Target, an ABM domain-containing protein: MTDTPTILIYAKYHIQPGDVEAFRDVALRMAHAARLRDGCVFLDVTEEVGAAGTFRLIEAWRDQAALSAHLSTPDFQSVFEEAGKLGIIDRQADAYSISGRATLDMPS

Starting antibody Fv, with heavy chain (HC) and light chain (LC) each numbered sequentially: VH: EVQLVQSGAEVKKPGSSVKVSCKASGYTFTRYAMHWVRQAPGQGLEWIGEINPDDGVTNYNQKFKDRATLTVDKSTSTAYMELSSLRSEDTAVYYCARMKTLWSNPGDEDIWGQGTLVTVSS VL: DIQMTQSPSSVSASVGDRVTITCKASQGVGIALAWYQQKPGKSPKLLIYAAGILASGVPSRFSDSGSGTDFTLTISSLQPEDFATYFCQQNDLFSRTFGGGTKVEIK

Modelled complex:
């Protein structure tokens, strides 16, 4: 991994029970598309243990320009439109400016 | 119905402060950032800053960072913008707004308050 | 600070004309761009966000193009209700900056 992130995106989704499987598929396709983009440091799709239908997308981007370029691609926009047709009860997203990074050591 | 209703017009003297209120209704207040924008007579729009009502975190336009203070009262779903050390060039209509982004929920709308005229005159 | 230079400052056009308004950012903003319409005595109204997505209820005669630093709002066939001032807005994740505005006059 060669890029240093300056932007963290933390998005949380609550999905209608009947659309959870469809949303899982869409979220994985969004993640795949993002991971191929220049400036995507990582994108993780997670489900909350014990809370079916709660998903989190955690993304690290080199800069705003890289993120914006990704969001303007047809394949992202197509997948995003598809997600919007699903039963999204609620969506929350925040952006964080990253001021520093440290590698945490584990005791040997 | 989603609404943002602002406090009434104010007349202030130079050097004083003003605090404009913006009461939100029809949606979960803590879920959306609140923005403040002003417009001097015959002039363009100028962003003052934003606040996350859930935790009070703010981002300010650098021009206003030392004079503007954004706060919220979660119990009344009300946002406040305070501007200190007023000058005649601060005469403007002040708006609160909930701005739509790509990350907004489907169906969420861009919503603006009606505006509050603040007049600063000696 | 990102500066937004909007041109022209005013345009006079007839009903049915195609109107274009340009906005230039001092540095790249990607697709973090919105367009607002404002009529006298009213609050601004969002037309387009994310450099291409029409806000709900906005007629399809409104469109934009561009990315990075150069953006254009187009009204494909001007209608009487489109008499207003138009603003671009960059909306970088942590800040907002508006252009100076373009007054569209019907003549």
């Amino acid at each position: 991994m060669t890029d240093t992130p300056t932007i963290l995106i933390y998005a949380k989704y609550h999905i209608q029970p009947g659309d959870v499987e469809a949303f899982r598929d869409v979220a994985l396709r969004m993640a795949h598309a993002a991971r191929l983009r220049d400036g995507c440091v990582f994108l993780d799709v997670t489900e909350e243990v014990g809370a079916a239908g709660t998903f989190r997308l955690i993304e690290a981007w080199r800069d705003q320009a890289a993120l914006s370029a990704h969001l303007s691609t047809p394949d992202f926009q197509s997948v995003f439109e598809e997600a919007g047709k699903l039963g999204i009860i609620d969506r929350q997203a925040d952006a964080y400016s990253i001021s520093g990074r440290a590698t945490l050591d584990m005791p040997s | 119905e989603v609404q943002l209703v602002q406090s009434g017009a104010e007349v202030k003297k130079p050097g004083s402060s003003v605090k404009v209120s913006c009461k939100a209704s029809g949606y979960t207040f803590t879920r959306y950032a609140m923005h403040w924008v002003r417009q001097a007579p015959g002039q363009g729009l100028e962003w003052i800053g934003e606040i996350n009502p859930d935790d009070g975190v703010t981002n300010y336009n650098q021009k206003f960072k030392d004079r503007a203070t954004l706060t919220v009262d979660k119990s009344t779903s009300t946002a406040y913008m305070e501007l200190s050390s007023l000058r005649s060039e601060d005469t403007a209509v002040y708006y609160c707004a909930r701005m739509k982004t790509l990350w907004s929920n489907p169906g969420d709308e861009d919503i603006w308050g009606q505006g509050t005229l603040v007049t600063v005159s000696s | 600070d990102i500066q937004m230079t909007q041109s022209p400052s005013s345009v006079s056009a007839s009903v049915g004309d195609r109107v274009t308004i340009t906005c230039k950012a001092s540095q790249g903003v990607g697709i973090a761009l919105a367009w607002y319409q404002q009529k006298p005595g009213k609050s601004p109204k969002l037309l387009i966000y994310a450099a291409g997505i029409l806000a709900s209820g906005v007629p399809s005669r409104f469109s934009d193009s561009g990315s990075g630093t150069d953006f254009t709002l187009t009204i494909s066939s001007l209608q009487p209700e489109d008499f207003a001032t138009y603003f671009c807005q960059q909306n970088d994740l942590f800040s907002r900056t508006f252009g100076g505005g373009t007054k569209v006059e019907i003549k």

All structures and outcomes below were predicted computationally, and none was checked by experiment.

## Trial 1: LC Phe94Asp

LC Phe94, in CDR-L3, lay against the target's strand residues Ile7, Ala95, Tyr96 and Ser97. Scoring LC Phe94Asp suggested far poorer binding than for the starting design. The variant could not be placed reliably on the target, probably because a short, charged side chain could not cover this largely nonpolar patch.

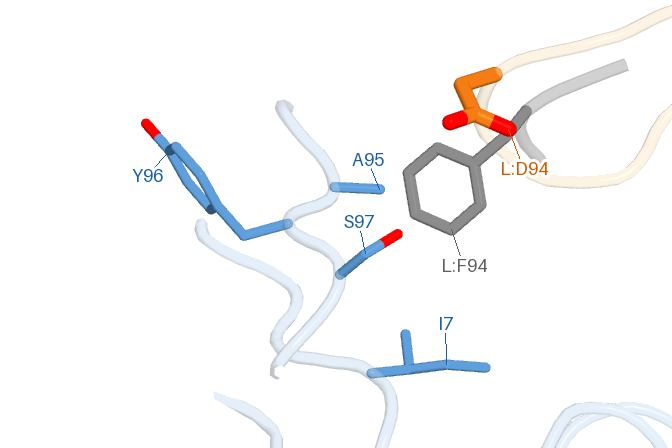
LC Phe94Asp, with the old side chain in gray, the new one in orange, and target Ile7, Ala95, Tyr96 and Ser97 in blue. Only one of the repeated predictions is pictured each time, with dashes for its possible hydrogen bonds; the text goes by what most predictions agree on, which may be fewer bonds.

## Trial 2: LC Phe94Ser

LC Phe94Ser replaced the same strand-facing ring with a small, neutral side chain. With this change applied, binding was predicted to fall sharply. Again no reliable pose emerged, suggesting that loss of the ring was damaging even without an added charge.

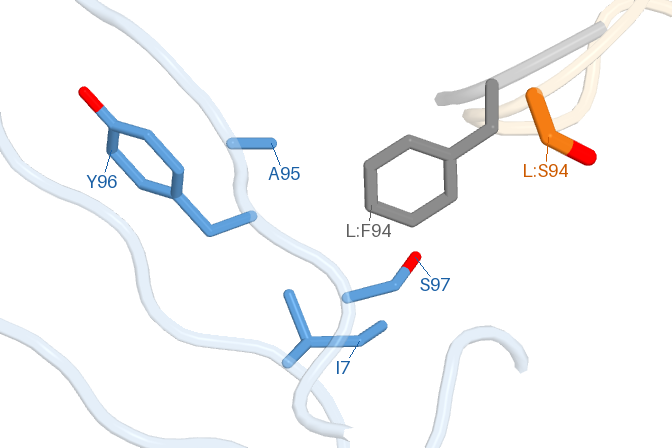
LC Phe94Ser beside target Ile7, Ala95, Tyr96 and Ser97.

## Trial 3: LC Ala32His

LC Ala32, in CDR-L1, had no consistent contact with the target. Variant LC Ala32His was predicted to bind about as well as the starting design, which remained the running best. The histidine hydrogen-bonded to target Ser68, perhaps gaining only enough to offset the cost of displacing water.

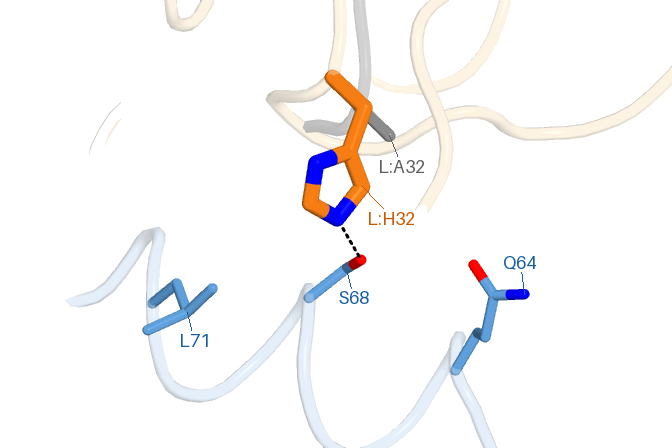
LC Ala32His with target Gln64, Ser68 and Leu71.

## Trial 4: LC Gly52Lys

LC Gly52, in CDR-L2, did not engage the target steadily. Modeling suggested that, upon LC Gly52Lys, the binder gained affinity, and the variant became the running best. The lysine only grazed target Gln77, while HC Leu102 lost contact with target Leu71. These contacts did not explain the gain, although replacing a flexible glycine may have steadied the loop.

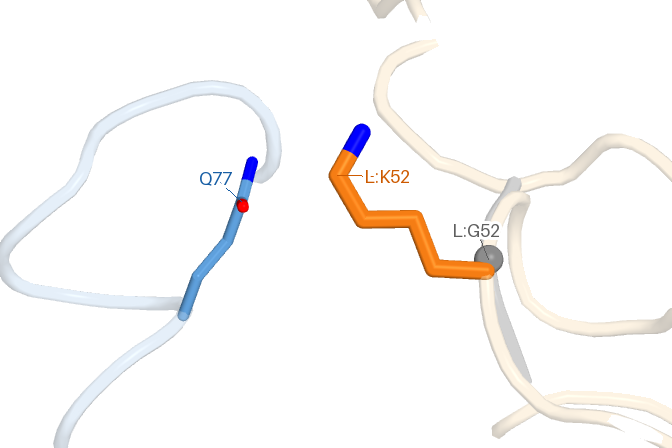
LC Gly52Lys near target Gln77, with the old binder overlaid on the new pose.

## Trial 5: HC Asn105Thr

HC Asn105, in CDR-H3, rested against target Asp90 and Arg91, hydrogen-bonding to the aspartate and to the arginine's backbone. In the HC Asn105Thr variant, predicted recognition improved over the running best, and the change was kept.

Threonine gave up the hydrogen bond to target Asp90 but still lay against it and retained the backbone bond. HC Arg31 gained a backbone hydrogen bond with target Gln92, HC Pro106 met target Arg91, and HC Leu102 returned to target Leu71. The β-branched threonine may have favored an extended conformation alongside the target's strand.

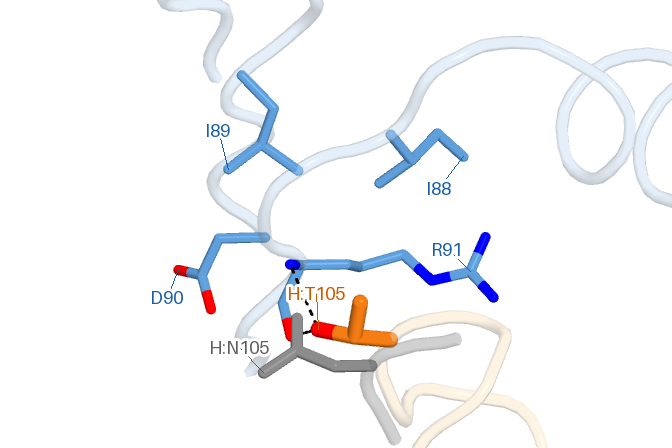
HC Asn105Thr with target Ile88, Ile89, Asp90 and Arg91.

## Trial 6: LC Ile31Glu

LC Ile31, in CDR-L1, sat against the target's helix residues Leu71 and Ser72. Scoring LC Ile31Glu suggested much poorer binding than for the running best. The pose shifted, with the glutamate contacting target Ser68, Ala69 and Ser72. Although some contacts formed elsewhere, HC Leu102 lost target Phe80 and Arg91. A carboxylate probably suited the nonpolar surface around target Leu71 poorly.

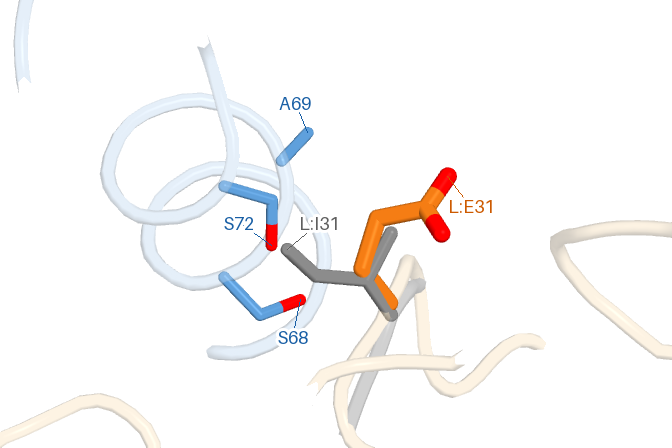
LC Ile31Glu with target Ser68, Ala69 and Ser72, the old binder overlaid on the new pose.

## Trial 7: LC Asp92Leu

LC Asp92, in CDR-L3, hydrogen-bonded to the target's helix residue Gln64. With LC Asp92Leu applied, binding was predicted to rise, and the change was carried forward.

Leucine packed against target Gln64 instead. LC Gly28 gained a backbone hydrogen bond with target Ser68, and LC Ile31 reached target Phe76 and Phe80, although the HC contacts gained in trial 5 disappeared. Removing the charge may have let the LC settle more closely onto the helices.

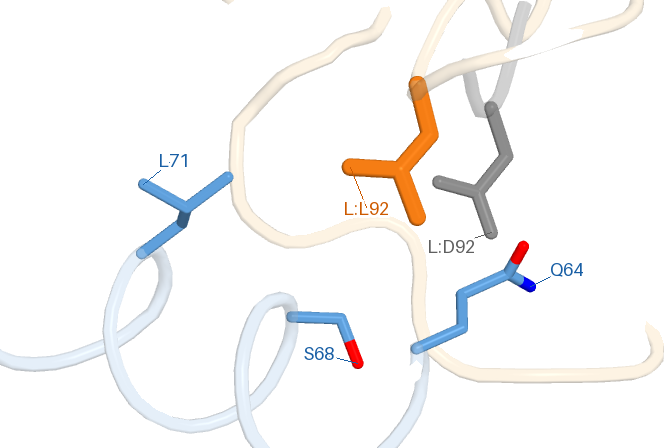
LC Asp92Leu with target Gln64, Ser68 and Leu71.

## Trial 8: LC Ile31Tyr

LC Ile31 now contacted target Phe76, Gln77 and Phe80. Variant LC Ile31Tyr behaved in the predictions as a weaker binder than the running best. Of those partners, tyrosine kept only Gln77. CDR-L1 gained backbone hydrogen bonds with target Ser68, but HC Leu102 and LC Ala50 lost target Phe80. The hydroxyl-bearing ring may have fitted poorly among the target's phenylalanines.

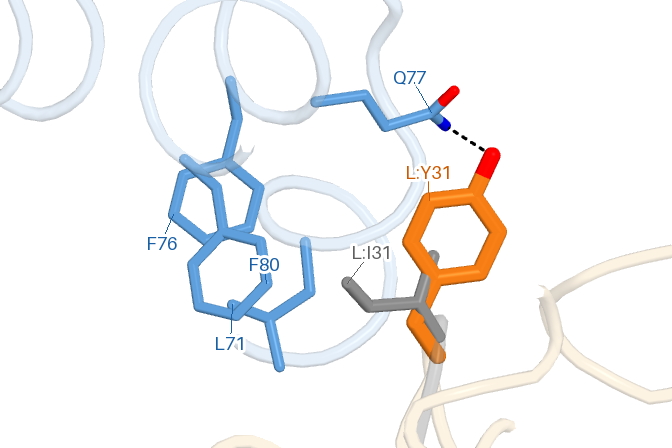
LC Ile31Tyr with target Leu71, Phe76, Gln77 and Phe80.

## Trial 9: LC Lys52Ser

In the running best, LC Lys52 formed a salt bridge with the target's helix residue Glu81. Modeling suggested that, upon LC Lys52Ser, the binder roughly retained its affinity. Serine made no lasting contact, implying that the salt bridge contributed little. Lysine stayed in the design.

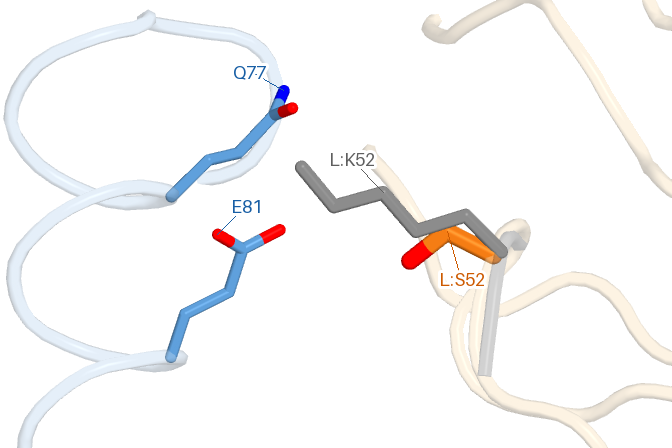
LC Lys52Ser with target Gln77 and Glu81.

## Trial 10: LC Arg96Trp

LC Arg96, in CDR-L3, had no stable partner on the target. In the LC Arg96Trp variant, predicted recognition about equaled that of the running best, and the change was not kept. Tryptophan found no partner either, which probably explained why charge and shape mattered little here.

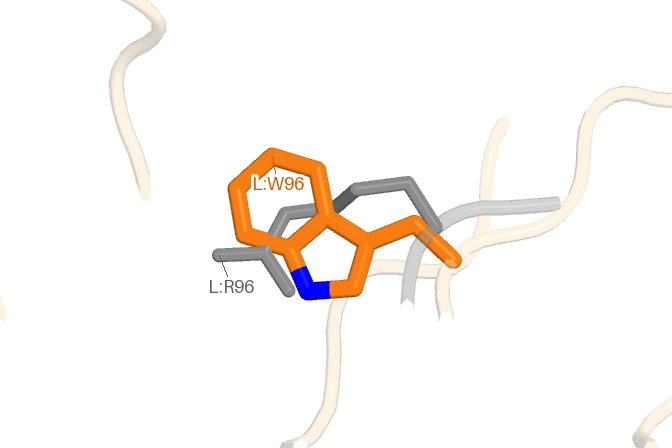
LC Arg96Trp, with no target residue near enough to draw.

## Trial 11: LC Val29Leu

LC Val29, in CDR-L1, only brushed target Ser68. Scoring LC Val29Leu suggested essentially unchanged binding, so valine was retained. Leucine lightly touched target Ser68 and Leu71, apparently burying little extra surface. Elsewhere, HC Trp103 picked up target Ile9 and LC Lys52 lost its salt bridge.

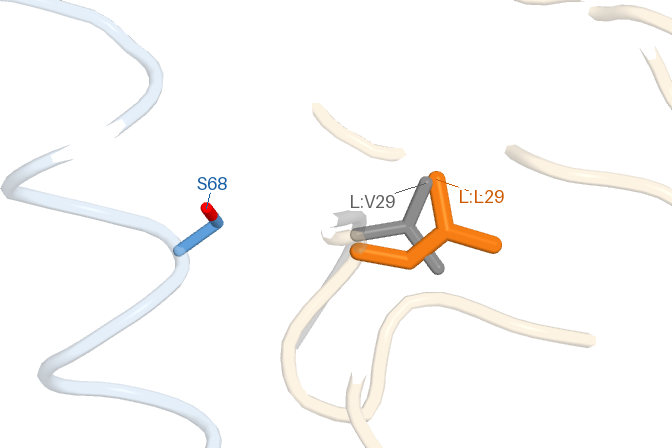
LC Val29Leu beside target Ser68.

## Trial 12: HC Asn52Ser

HC Asn52, in CDR-H2, made no persistent contact with the target. With HC Asn52Ser applied, binding was expected to stay about level, and the running best stood. Serine was similarly unengaged, suggesting a peripheral position.

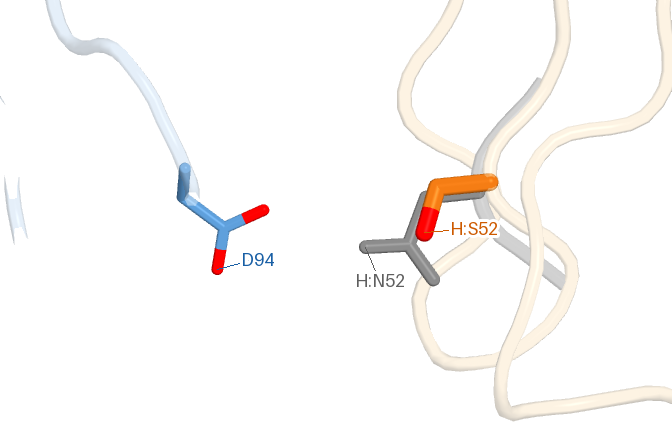
HC Asn52Ser with target Asp94.

## Trial 13: LC Gln27Ser

LC Gln27, in CDR-L1, hydrogen-bonded to target Gln64. Variant LC Gln27Ser was modeled as a binder comparable to the running best and was not adopted. The shorter serine scarcely reached target Gln64, so the hydrogen bond appeared dispensable.

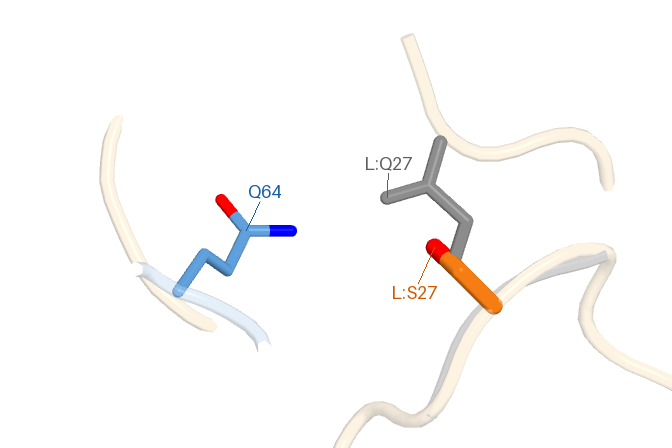
LC Gln27Ser beside target Gln64.

## Trial 14: LC Gly30Val

LC Gly30, in CDR-L1, skimmed target Ser68, Leu71 and Ser72. Modeling suggested that, upon LC Gly30Val, the binder lost a great deal of affinity relative to the running best. Valine pressed on target Ser72, while LC Ile31 and LC Ala50 lost target Phe80 and the LC Lys52 salt bridge broke. A branched side chain may have wedged the loop off the helix or disfavored a backbone shape open to glycine.

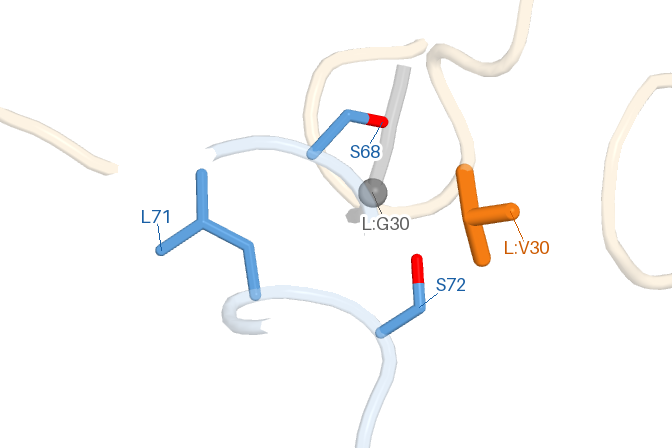
LC Gly30Val with target Ser68, Leu71 and Ser72.

## Trial 15: LC Val29Ile

LC Val29Ile enlarged the valine that brushed target Ser68 while preserving its β-branch. In this variant, computed recognition was close to that of the running best, which stayed in place. Isoleucine made the same faint contact, so its extra carbon probably added little. LC Lys52 again lost its salt bridge without evident cost.

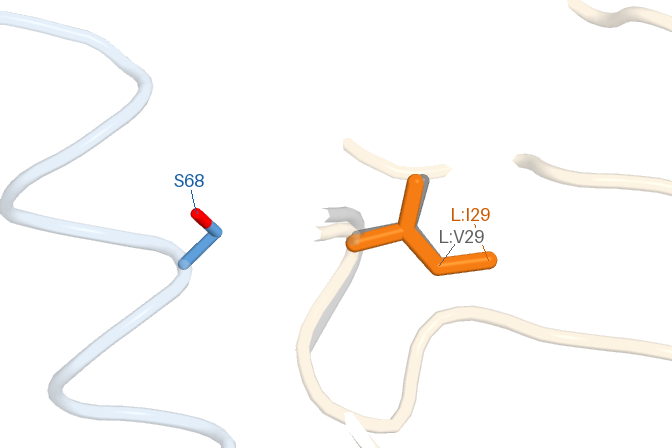
LC Val29Ile beside target Ser68.

## Trial 16: LC Ile31Phe

LC Ile31Phe placed a nonpolar ring where isoleucine met target Phe76, Gln77 and Phe80. Scoring the change suggested about the same binding, and isoleucine was kept. Phenylalanine preserved those contacts and added target Leu71, while LC Ala50 lost target Phe80. Since a ring was tolerated, the earlier penalty for tyrosine probably came from its hydroxyl.

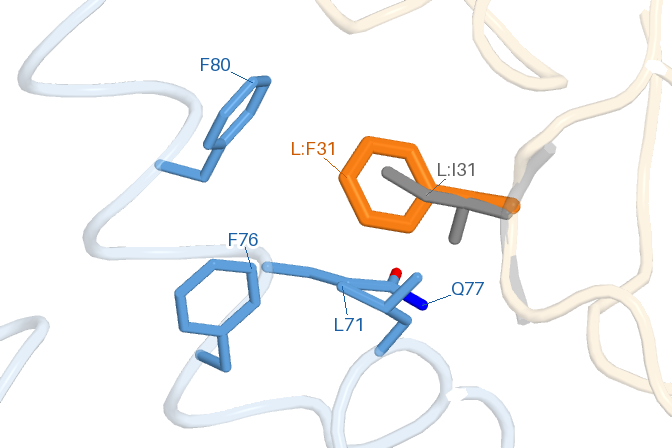
LC Ile31Phe with target Leu71, Phe76, Gln77 and Phe80.

## Trial 17: HC Ser104Asp

HC Ser104, in CDR-H3, made a backbone hydrogen bond with target Arg91. With HC Ser104Asp applied, predicted binding stayed roughly flat, and serine remained. Aspartate kept the bond but formed no salt bridge with the arginine, while HC Trp103 gained contact with target Ile9. The position seemed to act mainly through its backbone.

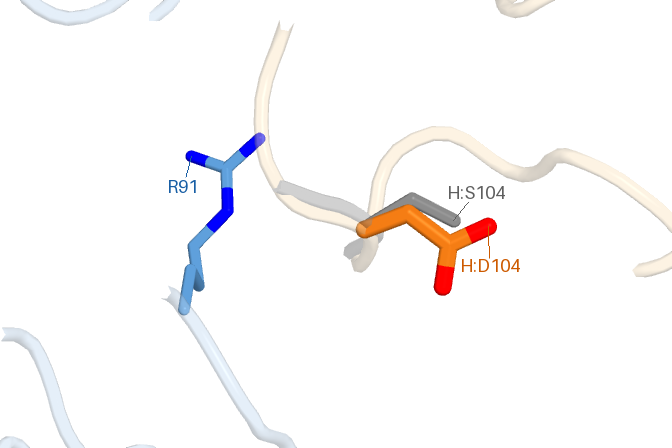
HC Ser104Asp beside target Arg91.

## Trial 18: LC Lys52Asn

LC Lys52Asn put a neutral amide in place of the lysine paired with target Glu81. The variant was predicted to bind much like the running best and was not adopted. Asparagine, like serine, had no regular contact, suggesting that replacing glycine here had mattered more than supplying a charge.

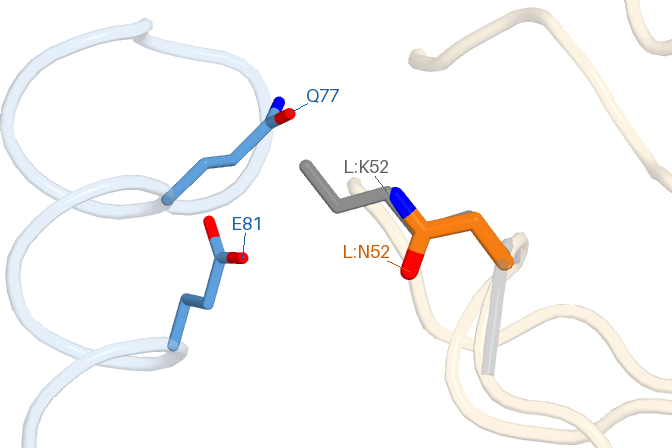
LC Lys52Asn with target Gln77 and Glu81.

## Best design and target preferences

The best design carried LC Gly52Lys, HC Asn105Thr and LC Asp92Leu. It was predicted to bind far better than the starting design, with a confidently modeled interface.

Its sequence was: VH: EVQLVQSGAEVKKPGSSVKVSCKASGYTFTRYAMHWVRQAPGQGLEWIGEINPDDGVTNYNQKFKDRATLTVDKSTSTAYMELSSLRSEDTAVYYCARMKTLWSTPGDEDIWGQGTLVTVSS VL: DIQMTQSPSSVSASVGDRVTITCKASQGVGIALAWYQQKPGKSPKLLIYAAKILASGVPSRFSDSGSGTDFTLTISSLQPEDFATYFCQQNLLFSRTFGGGTKVEIK

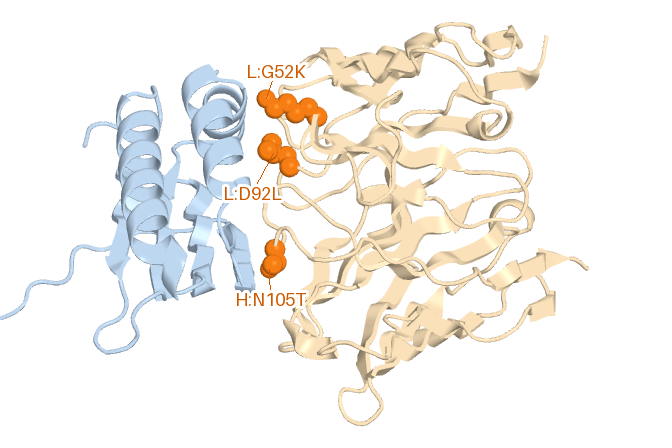
The whole final complex, with the target in pale blue, the binder in pale orange, and side chains that differ from the start as orange spheres.

The predictions favored nonpolar LC side chains on both the strands and the helices of the target: LC Phe94 over target Ala95, Tyr96 and Ser97, isoleucine or phenylalanine at LC 31 against target Phe76 and Phe80, and leucine rather than aspartate at LC 92 beside target Gln64. They also favored glycine at LC 30 and threonine over asparagine at HC 105, where CDR-H3 formed backbone hydrogen bonds with target Arg91. Lysine, serine and asparagine served similarly at LC 52.

Other modeled contacts included HC Arg31 with target Asp90, HC Leu102 with target Phe80, HC Trp103 with target Leu71 and Ala93, and LC Leu93 with target Ile7 and Leu67, but these positions were never varied.

Individual polar contacts from LC 27, 32 and 52 made little predicted difference. The predictions argued against small polar or acidic residues at LC 94, glutamate or tyrosine at LC 31, branched bulk at LC 30 and glycine at LC 52.